Q: One leucine on a strand of this YncE family protein is surrounded by side chains from both chains of an antibody Fv. What do the predictions say about mutations there and nearby?

The target is MIFYNAALKHLYVAVGNPGVIDIFDTEKLECIETVTTEAGAHTLAFDPSQNKVYAFLPQSHRAAAFIDQN

The starting Fv is VH: QVQLQESGGGLVQPRGSLKLSCAASGFTFRHYEMNWVRQAPGKGLEWVARIANIAHGGATYYADSVRDRFTISRDDSQSMLYLQMNNLKTEDTGIYYCVRDLIFFLFAYWGQGTTLTVSS VL: DIQLTQSPSSLAVSAGEKVTMNCKSSQNLFLENFGKNLLAWYRQKPGQSPKLLIYWGSNRYSGVPDRFTGSGSGTDFTLTISSVQAEDLAVYYCKQDTPLSTFGGGTKLEIK

Modelled complex:
Amino acid sequence: MIFYNAALKHLYVAVGNPGVIDIFDTEKLECIETVTTEAGAHTLAFDPSQNKVYAFLPQSHRAAAFIDQN
Amino acid sequence: QVQLQESGGGLVQPRGSLKLSCAASGFTFRHYEMNWVRQAPGKGLEWVARIANIAHGGATYYADSVRDRFTISRDDSQSMLYLQMNNLKTEDTGIYYCVRDLIFFLFAYWGQGTTLTVSS
Amino acid sequence: DIQLTQSPSSLAVSAGEKVTMNCKSSQNLFLENFGKNLLAWYRQKPGQSPKLLIYWGSNRYSGVPDRFTGSGSGTDFTLTISSVQAEDLAVYYCKQDTPLSTFGGGTKLEIK
């Protein structure tokens, strides 16, 4: 699953195998971070008020979250 | 500066095998997805294979024209990309480029290519 | 599998003229969650490796002159060279940006 944060110009890409979220800076054309989630985590949600990214963790039956910054 | 140097091309008979190599430098190799792209003489570009980085479990992808005959692999400790080519056909003749993604499937960094000729 | 059809296959123009070439995709390349088209343009000068010119439909890659413009959306894309220079002699390829990338057949540009 992919989500674009236009305010930061960051692209979030959830990769369920092995279970990560890539954060791309679309201006610099760089991968700035890879966040570990868990296997099978394909689904993202985004809260623009806080630049907060949610990942749904199907094995743990939980949501993980992080705040993205410049 | 990103540098990609292909090697191992040559003349091979049909149904033969050959292994191409690509030596990479100037970047942290294990962090990047790598590709092979080929070009038959006087023809257009054809993507051949992709291998994901370590964070993505090294997943491999192949064009239908080479599936089950070619194997892409990488050695992150030596910064090497490989293409094992089996059961070669005359239509496999061409220049083979080693290609590193910039991000998100953008092909910004290309080697100079190595030539494979498949002929009797 | 996504097929890209480029037209024309070749053309010849005089230096300073405007050139337009097209790329048509068998599938919609606009990605709603990104707001961009997953389509890039590459230039291959004679005897050289390809170089990235345009990414995500309309963005110029670093070092690409302003005379190159990518436009279009969805299934129909255009590369325009506003005032062709002798160094623009090349074959131009479109590529769709997925794990199973595919290239168009190319448009050969010649300078009279």
């Amino acid at each position: 699953m992919i989500f674009y944060n236009a305010a930061l110009k960051h692209l979030y890409v959830a990769v369920g195998n092995p279970g990560v979220i890539d954060i791309f800076d679309t201006e610099k054309l760089e991968c700035i971070e890879t966040v570990t989630t868990e296997a099978g985590a394909h689904t993202l949600a985004f809260d623009p008020s806080q630049n907060k990214v949610y990942a749904f963790l199907p094995q743990s039956h939980r949501a993980a979250a992080f705040i993205d910054q410049n | 500066q990103v540098q990609l140097q292909e090697s191992g091309g040559g003349l091979v008979q049909p149904r033969g095998s050959l292994k191409l190599s690509c030596a990479a430098s100037g970047f942290t190799f294990r962090h990047y997805e790598m590709n092979w792209v080929r070009q038959a003489p006087g023809k257009g570009l054809e993507w051949v294979a992709r291998i994901a980085n370590i964070a993505h479990g090294g997943a491999t992808y192949y064009a239908d024209s080479v599936r089950d005959r070619f194997t892409i692999s990488r050695d992150d400790s030596q910064s090497m990309l490989y293409l094992q080519m089996n059961n070669l056909k005359t239509e496999d003749t061409g220049i083979y480029y080693c290609v590193r993604d910039l991000i998100f499937f953008l092909f910004a960094y290309w080697g100079q290519g190595t030539t494979l000729t498949v002929s009797s | 599998d996504i097929q890209l059809t480029q037209s024309p296959s070749s053309l010849a123009v005089s230096a300073g003229e405007k050139v337009t070439m097209n790329c048509k995709s068998s599938q919609n390349l606009f990605l709603e969650n990104f707001g961009k088209n997953l389509l890039a343009w590459y230039r291959q000068k004679p005897g050289q490796s390809p170089k990235l010119l345009i990414y995500w439909g309309s963005n110029r890659y670093s070092g690409v002159p302003d005379r190159f413009t990518g436009s279009g959306s969805g299934t129909d894309f255009t590369l325009t060279i506003s005032s062709v220079q002798a160094e623009d002699l090349a074959v131009y390829y479109c590529k769709q940006d997925t794990p199973l990338s595919t290239f168009g057949g190319g448009t050969k540009l010649e300078i009279k």

A: That leucine is L29. All structures and outcomes here are computed, and none has been tested experimentally. Target residues have no prefix, while H: and L: mark the antibody's heavy and light chains, each numbered sequentially.

Q: What does H:L102V + L:N33I + L:Y55T do? H:L102 in CDR-H3 and framework residue L:Y55 rest on L29, while L:N33 in CDR-L1 hydrogen-bonds to the backbones of I2 and Y4.

A: This mutant is expected to be a much weaker binder than the start. It has no reliable pose, but shortening two side chains may leave L29 poorly covered.

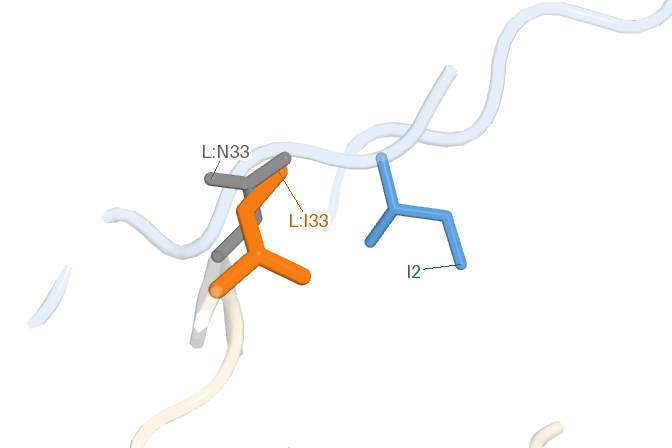
L:N33I beside I2, with the old side chain gray, the new one orange and the target blue, as in all close-ups. Throughout, dashed lines are the polar contacts of just the one model drawn; the description keeps to bonds found in a majority of the models.

Q: And H:L102Y + L:Y55F, at the same two L29 contacts?

A: A weaker binder is expected, and its placement is uncertain. The added ring may fit poorly, or the hydroxyl of L:Y55 may matter.

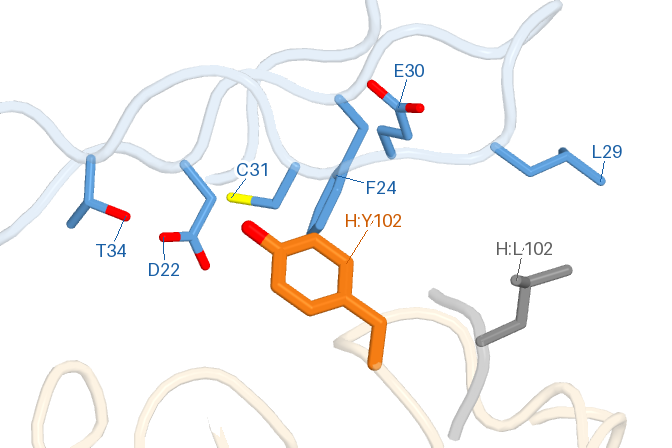
H:L102Y overlaid on the starting pose, near F24, L29 and E30.

Q: What about H:L102V + L:F34K + L:W56D? Besides the L29 contact, this changes L:F34 in CDR-L1, against Y4, L11 and T26, and L:W56 in CDR-L2, against T26 and L29.

A: Predicted binding is far weaker, with no dependable pose. Charges probably substitute badly for rings on this largely nonpolar surface.

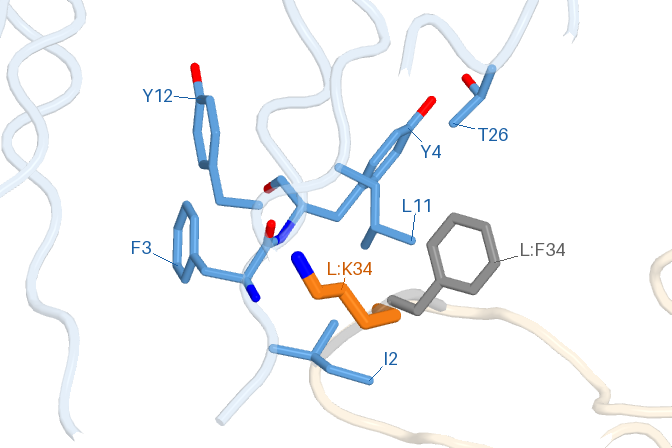
L:F34K overlaid on the starting pose, near Y4, L11 and T26.

Q: H:I103T + L:F34L + L:W56L turns those rings into leucines and changes the CDR-H3 residue touching F24, L29 and E30. How does it fare?

A: It is expected to be a much weaker binder. The model cannot place it confidently; the replacements may offer too little nonpolar surface.

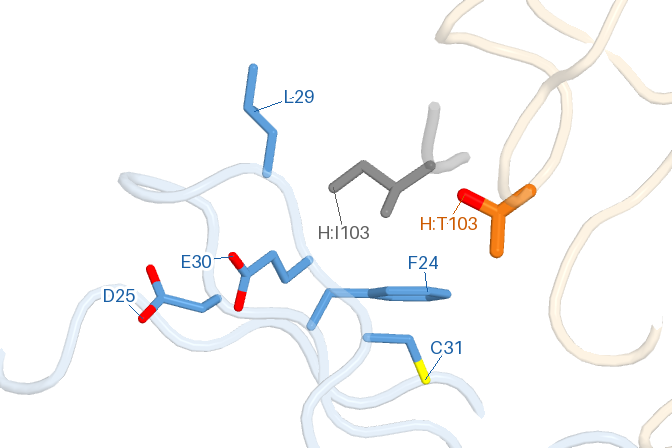
H:I103T overlaid on the starting pose, near F24, L29 and E30.

Q: H:L102F + H:I103Y + H:F104Y alters three CDR-H3 neighbors, the first two on L29 and the third on I2 and L11. What happens?

A: Expected binding drops sharply, and no clear pose emerges. Three bulkier residues may crowd the loop.

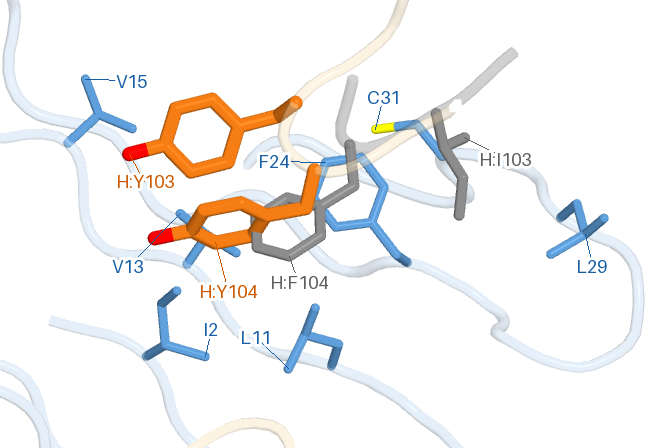
H:I103Y + H:F104Y overlaid on the starting pose, near L11, F24 and L29.

Q: And H:L102M + L:L31I + L:F34Y? The old residues respectively contact L29, graze I2, and lie against Y4, L11 and T26.

A: Although conservative, these mutations are expected to give a much weaker binder. With the pose uncertain, the cause is unclear.

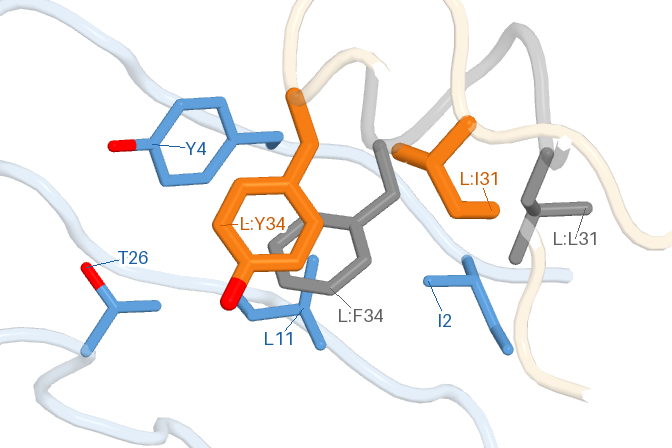
L:F34Y + L:L31I beside I2, Y4, L11 and T26.

Q: What about H:I103W + L:Y55M, where both original residues touch L29?

A: The prediction is a far weaker binder, without a trustworthy pose. Tryptophan may be too large, and methionine lacks tyrosine's flat face.

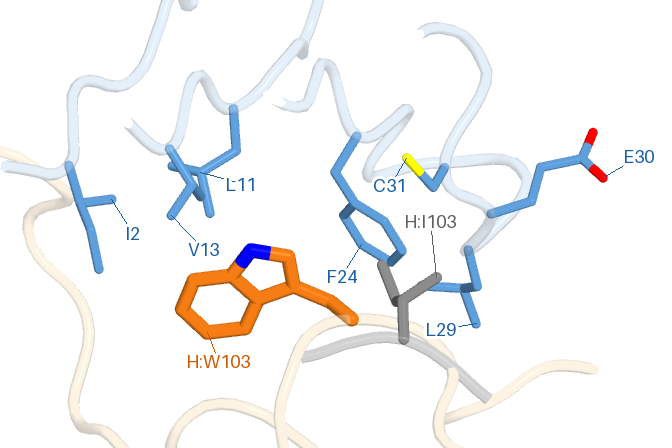
H:I103W beside F24, L29 and E30.

Q: H:H56 in CDR-H2 touches V15 and hydrogen-bonds to D22, while L:W56 covers T26 and L29. What does H:H56R + L:W56Q do?

A: It is expected to bind much more weakly, and its pose is unresolved. Arginine can pair with aspartate, but perhaps not with histidine's geometry, and glutamine gives up a broad nonpolar surface.

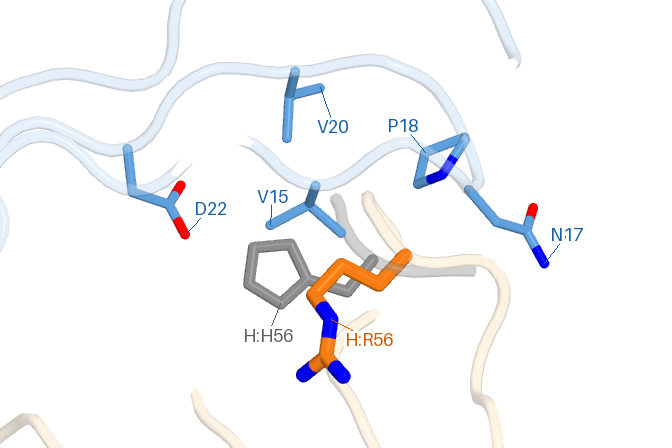
H:H56R overlaid on the starting pose, near V15, V20 and D22.

Q: And H:A55K + L:F30Y + L:K36R? H:A55 in CDR-H2 only brushes P18, V20 and T34, and the two CDR-L1 residues make no lasting contact.

A: This is expected to be a stronger binder, and it becomes the running best. H:K55 lies against T34, L:R36 hydrogen-bonds to Y4, and L:Y30 still makes no lasting contact. Longer reach at the rim may explain the gain, though no mutation can be credited alone.

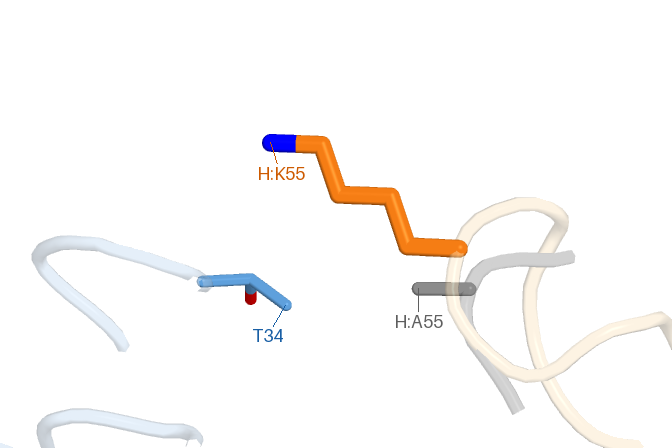
H:A55K beside T34.

Q: From there, what does H:K55R + L:F34P do to the contact with T34 and those with Y4, L11 and T26?

A: Against the running best, a much weaker binder is expected, with no settled pose. Arginine keeps the charge, so suspicion falls more on proline, which removes the aromatic ring and constrains the loop.

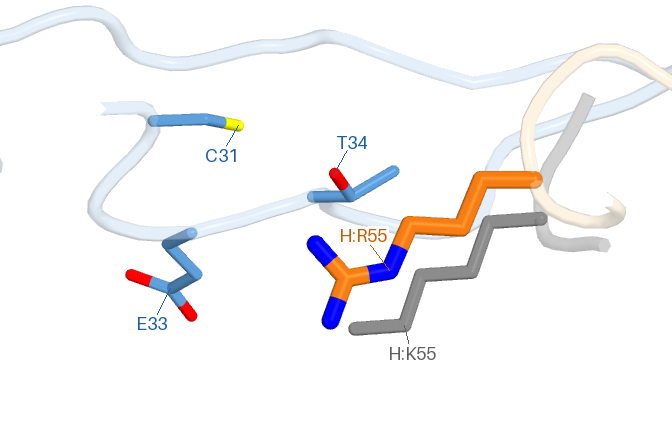
H:K55R overlaid on the running best's pose, near E33 and T34.

Q: What about H:H56M + H:L102V? The histidine now touches V20 as well as V15 and D22, and the leucine remains on L29.

A: Predicted binding falls steeply, and the placement is unreliable. Methionine cannot reproduce the hydrogen bond to D22, and valine may fall short of L29.

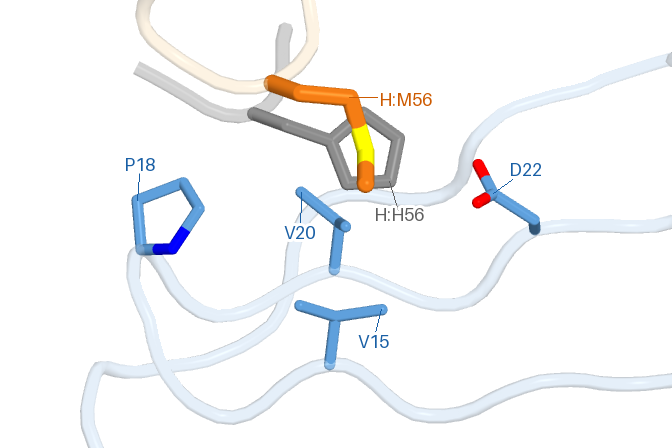
H:H56M overlaid on the running best's pose, near V15, V20 and D22.

Q: H:I103L + L:Y61R changes the residue on F24, L29 and E30, plus a CDR-L2 tyrosine on L29. What is the result?

A: It is expected to be a far weaker binder, lacking a convincing pose. Isoleucine's branching may matter, or a charge may suit L29 poorly.

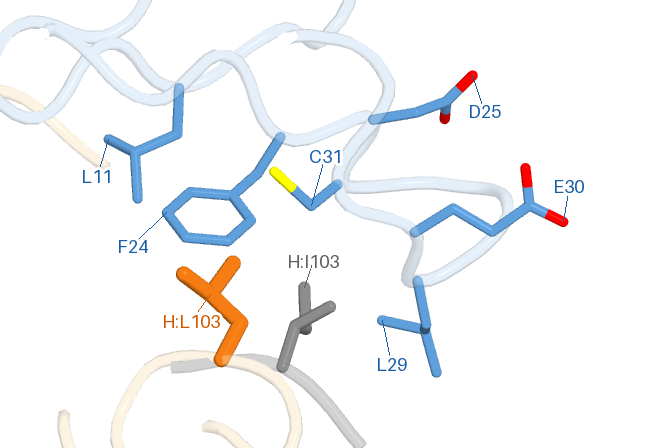
H:I103L overlaid on the running best's pose, near F24, L29 and E30.

Q: And H:F104L + L:N33G? The phenylalanine touches I2 and L11, and the asparagine bonds to the backbones of I2 and Y4.

A: A stronger binder is expected, making this the running best. H:L104 keeps L11 and trades I2 for F24. L:G33 retains the backbone-to-backbone bond with Y4, which needs no side chain, but the bond to I2 goes, as does that between L:R36 and Y4. A better nonpolar fit may outweigh those losses.

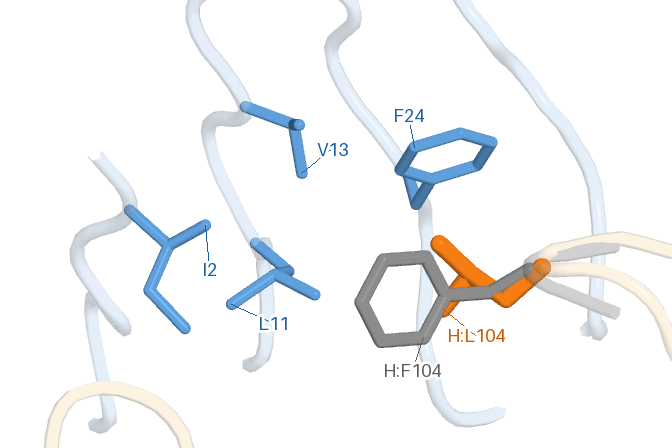
H:F104L beside I2, L11 and F24.

Q: What follows from H:I103L + H:L104P + L:F34N? These residues respectively cover F24, L29 and E30; L11 and F24; and Y4, L11 and T26.

A: The mutant is expected to bind far more weakly and cannot be placed with confidence. Proline may distort CDR-H3, while asparagine is a small, polar partner for L11.

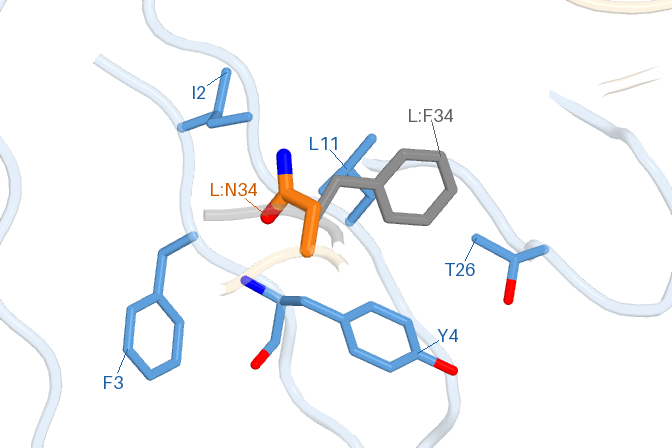
L:F34N overlaid on the running best's pose, near Y4, L11 and T26.

Q: And H:K55T + H:L104V + L:G33H, at the contacts with T34, with L11 and F24, and with Y4's backbone?

A: This is expected to be a much weaker binder. H:T55 only skims P18, V20 and T34, H:V104 keeps F24 but loses L11, and H:H56 loses V20. L:H33 keeps the Y4 bond and adds contact with F3, which apparently cannot offset the shorter heavy-chain side chains.

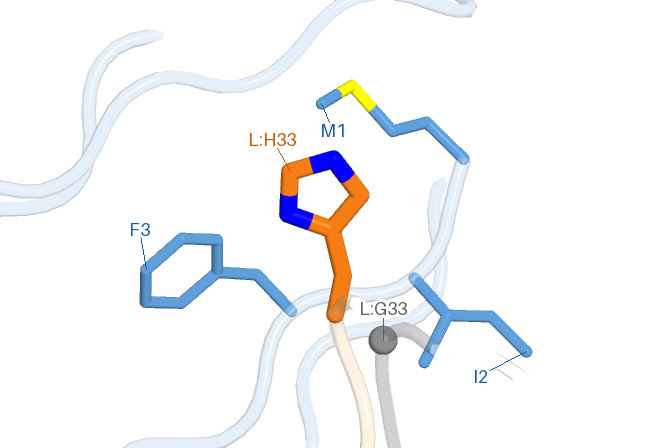
L:G33H beside M1, I2 and F3.

Q: What about H:G57R + L:L31E + L:D97N? H:G57 in CDR-H2 grazes P18, L:L31 now rests on I2, and L:D97 in CDR-L3 has no persistent contact.

A: It is expected to be a stronger binder and becomes the running best. H:R57 lies against P18, L:E31 still touches I2, and L:N97 gains no steady contact. Arginine's long stem on the proline ring may help, but the three effects cannot be separated.

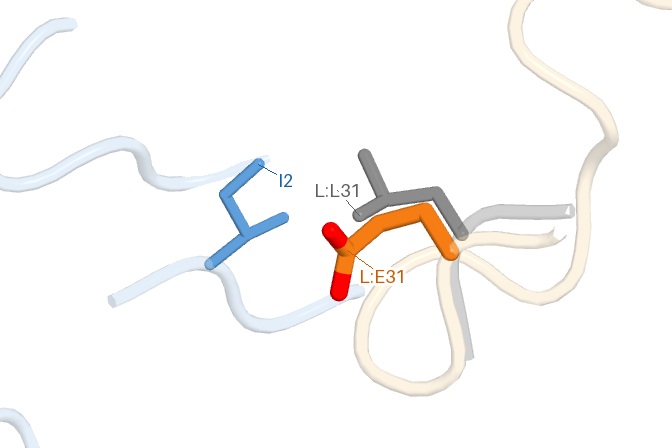
L:L31E beside I2.

Q: Which design is best overall?

A: That one, carrying H:A55K + H:G57R + H:F104L + L:F30Y + L:L31E + L:N33G + L:K36R + L:D97N. It is expected to be a much stronger binder than the start, though its modeled interface is only moderately certain.

Its sequence is VH: QVQLQESGGGLVQPRGSLKLSCAASGFTFRHYEMNWVRQAPGKGLEWVARIANIKHRGATYYADSVRDRFTISRDDSQSMLYLQMNNLKTEDTGIYYCVRDLILFLFAYWGQGTTLTVSS VL: DIQLTQSPSSLAVSAGEKVTMNCKSSQNLYEEGFGRNLLAWYRQKPGQSPKLLIYWGSNRYSGVPDRFTGSGSGTDFTLTISSVQAEDLAVYYCKQNTPLSTFGGGTKLEIK

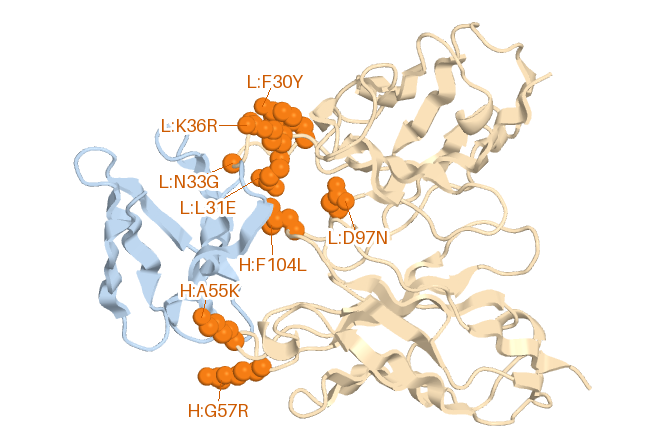
The whole final complex, with the target pale blue, the binder pale orange and side chains changed from the start as orange spheres.

Q: So what does this target want from a binder?

A: The predictions favor enclosing L29 with aliphatic H:L102 and H:I103 and aromatic L:Y55, L:W56 and L:Y61. They also favor phenylalanine at L:34 against Y4, L11 and T26, and histidine at H:56, bonded to D22. Every mutant touching these positions is predicted to bind more weakly, although each carries several mutations.

Around that core, they favor leucine at H:104, spanning L11 and F24, glycine at L:33, whose backbone pairs with Y4, and long side chains at H:55 and H:57 that reach T34 and P18. They argue against charges, prolines, extra bulk or shortened side chains in the core, while charged residues appear acceptable at the rim.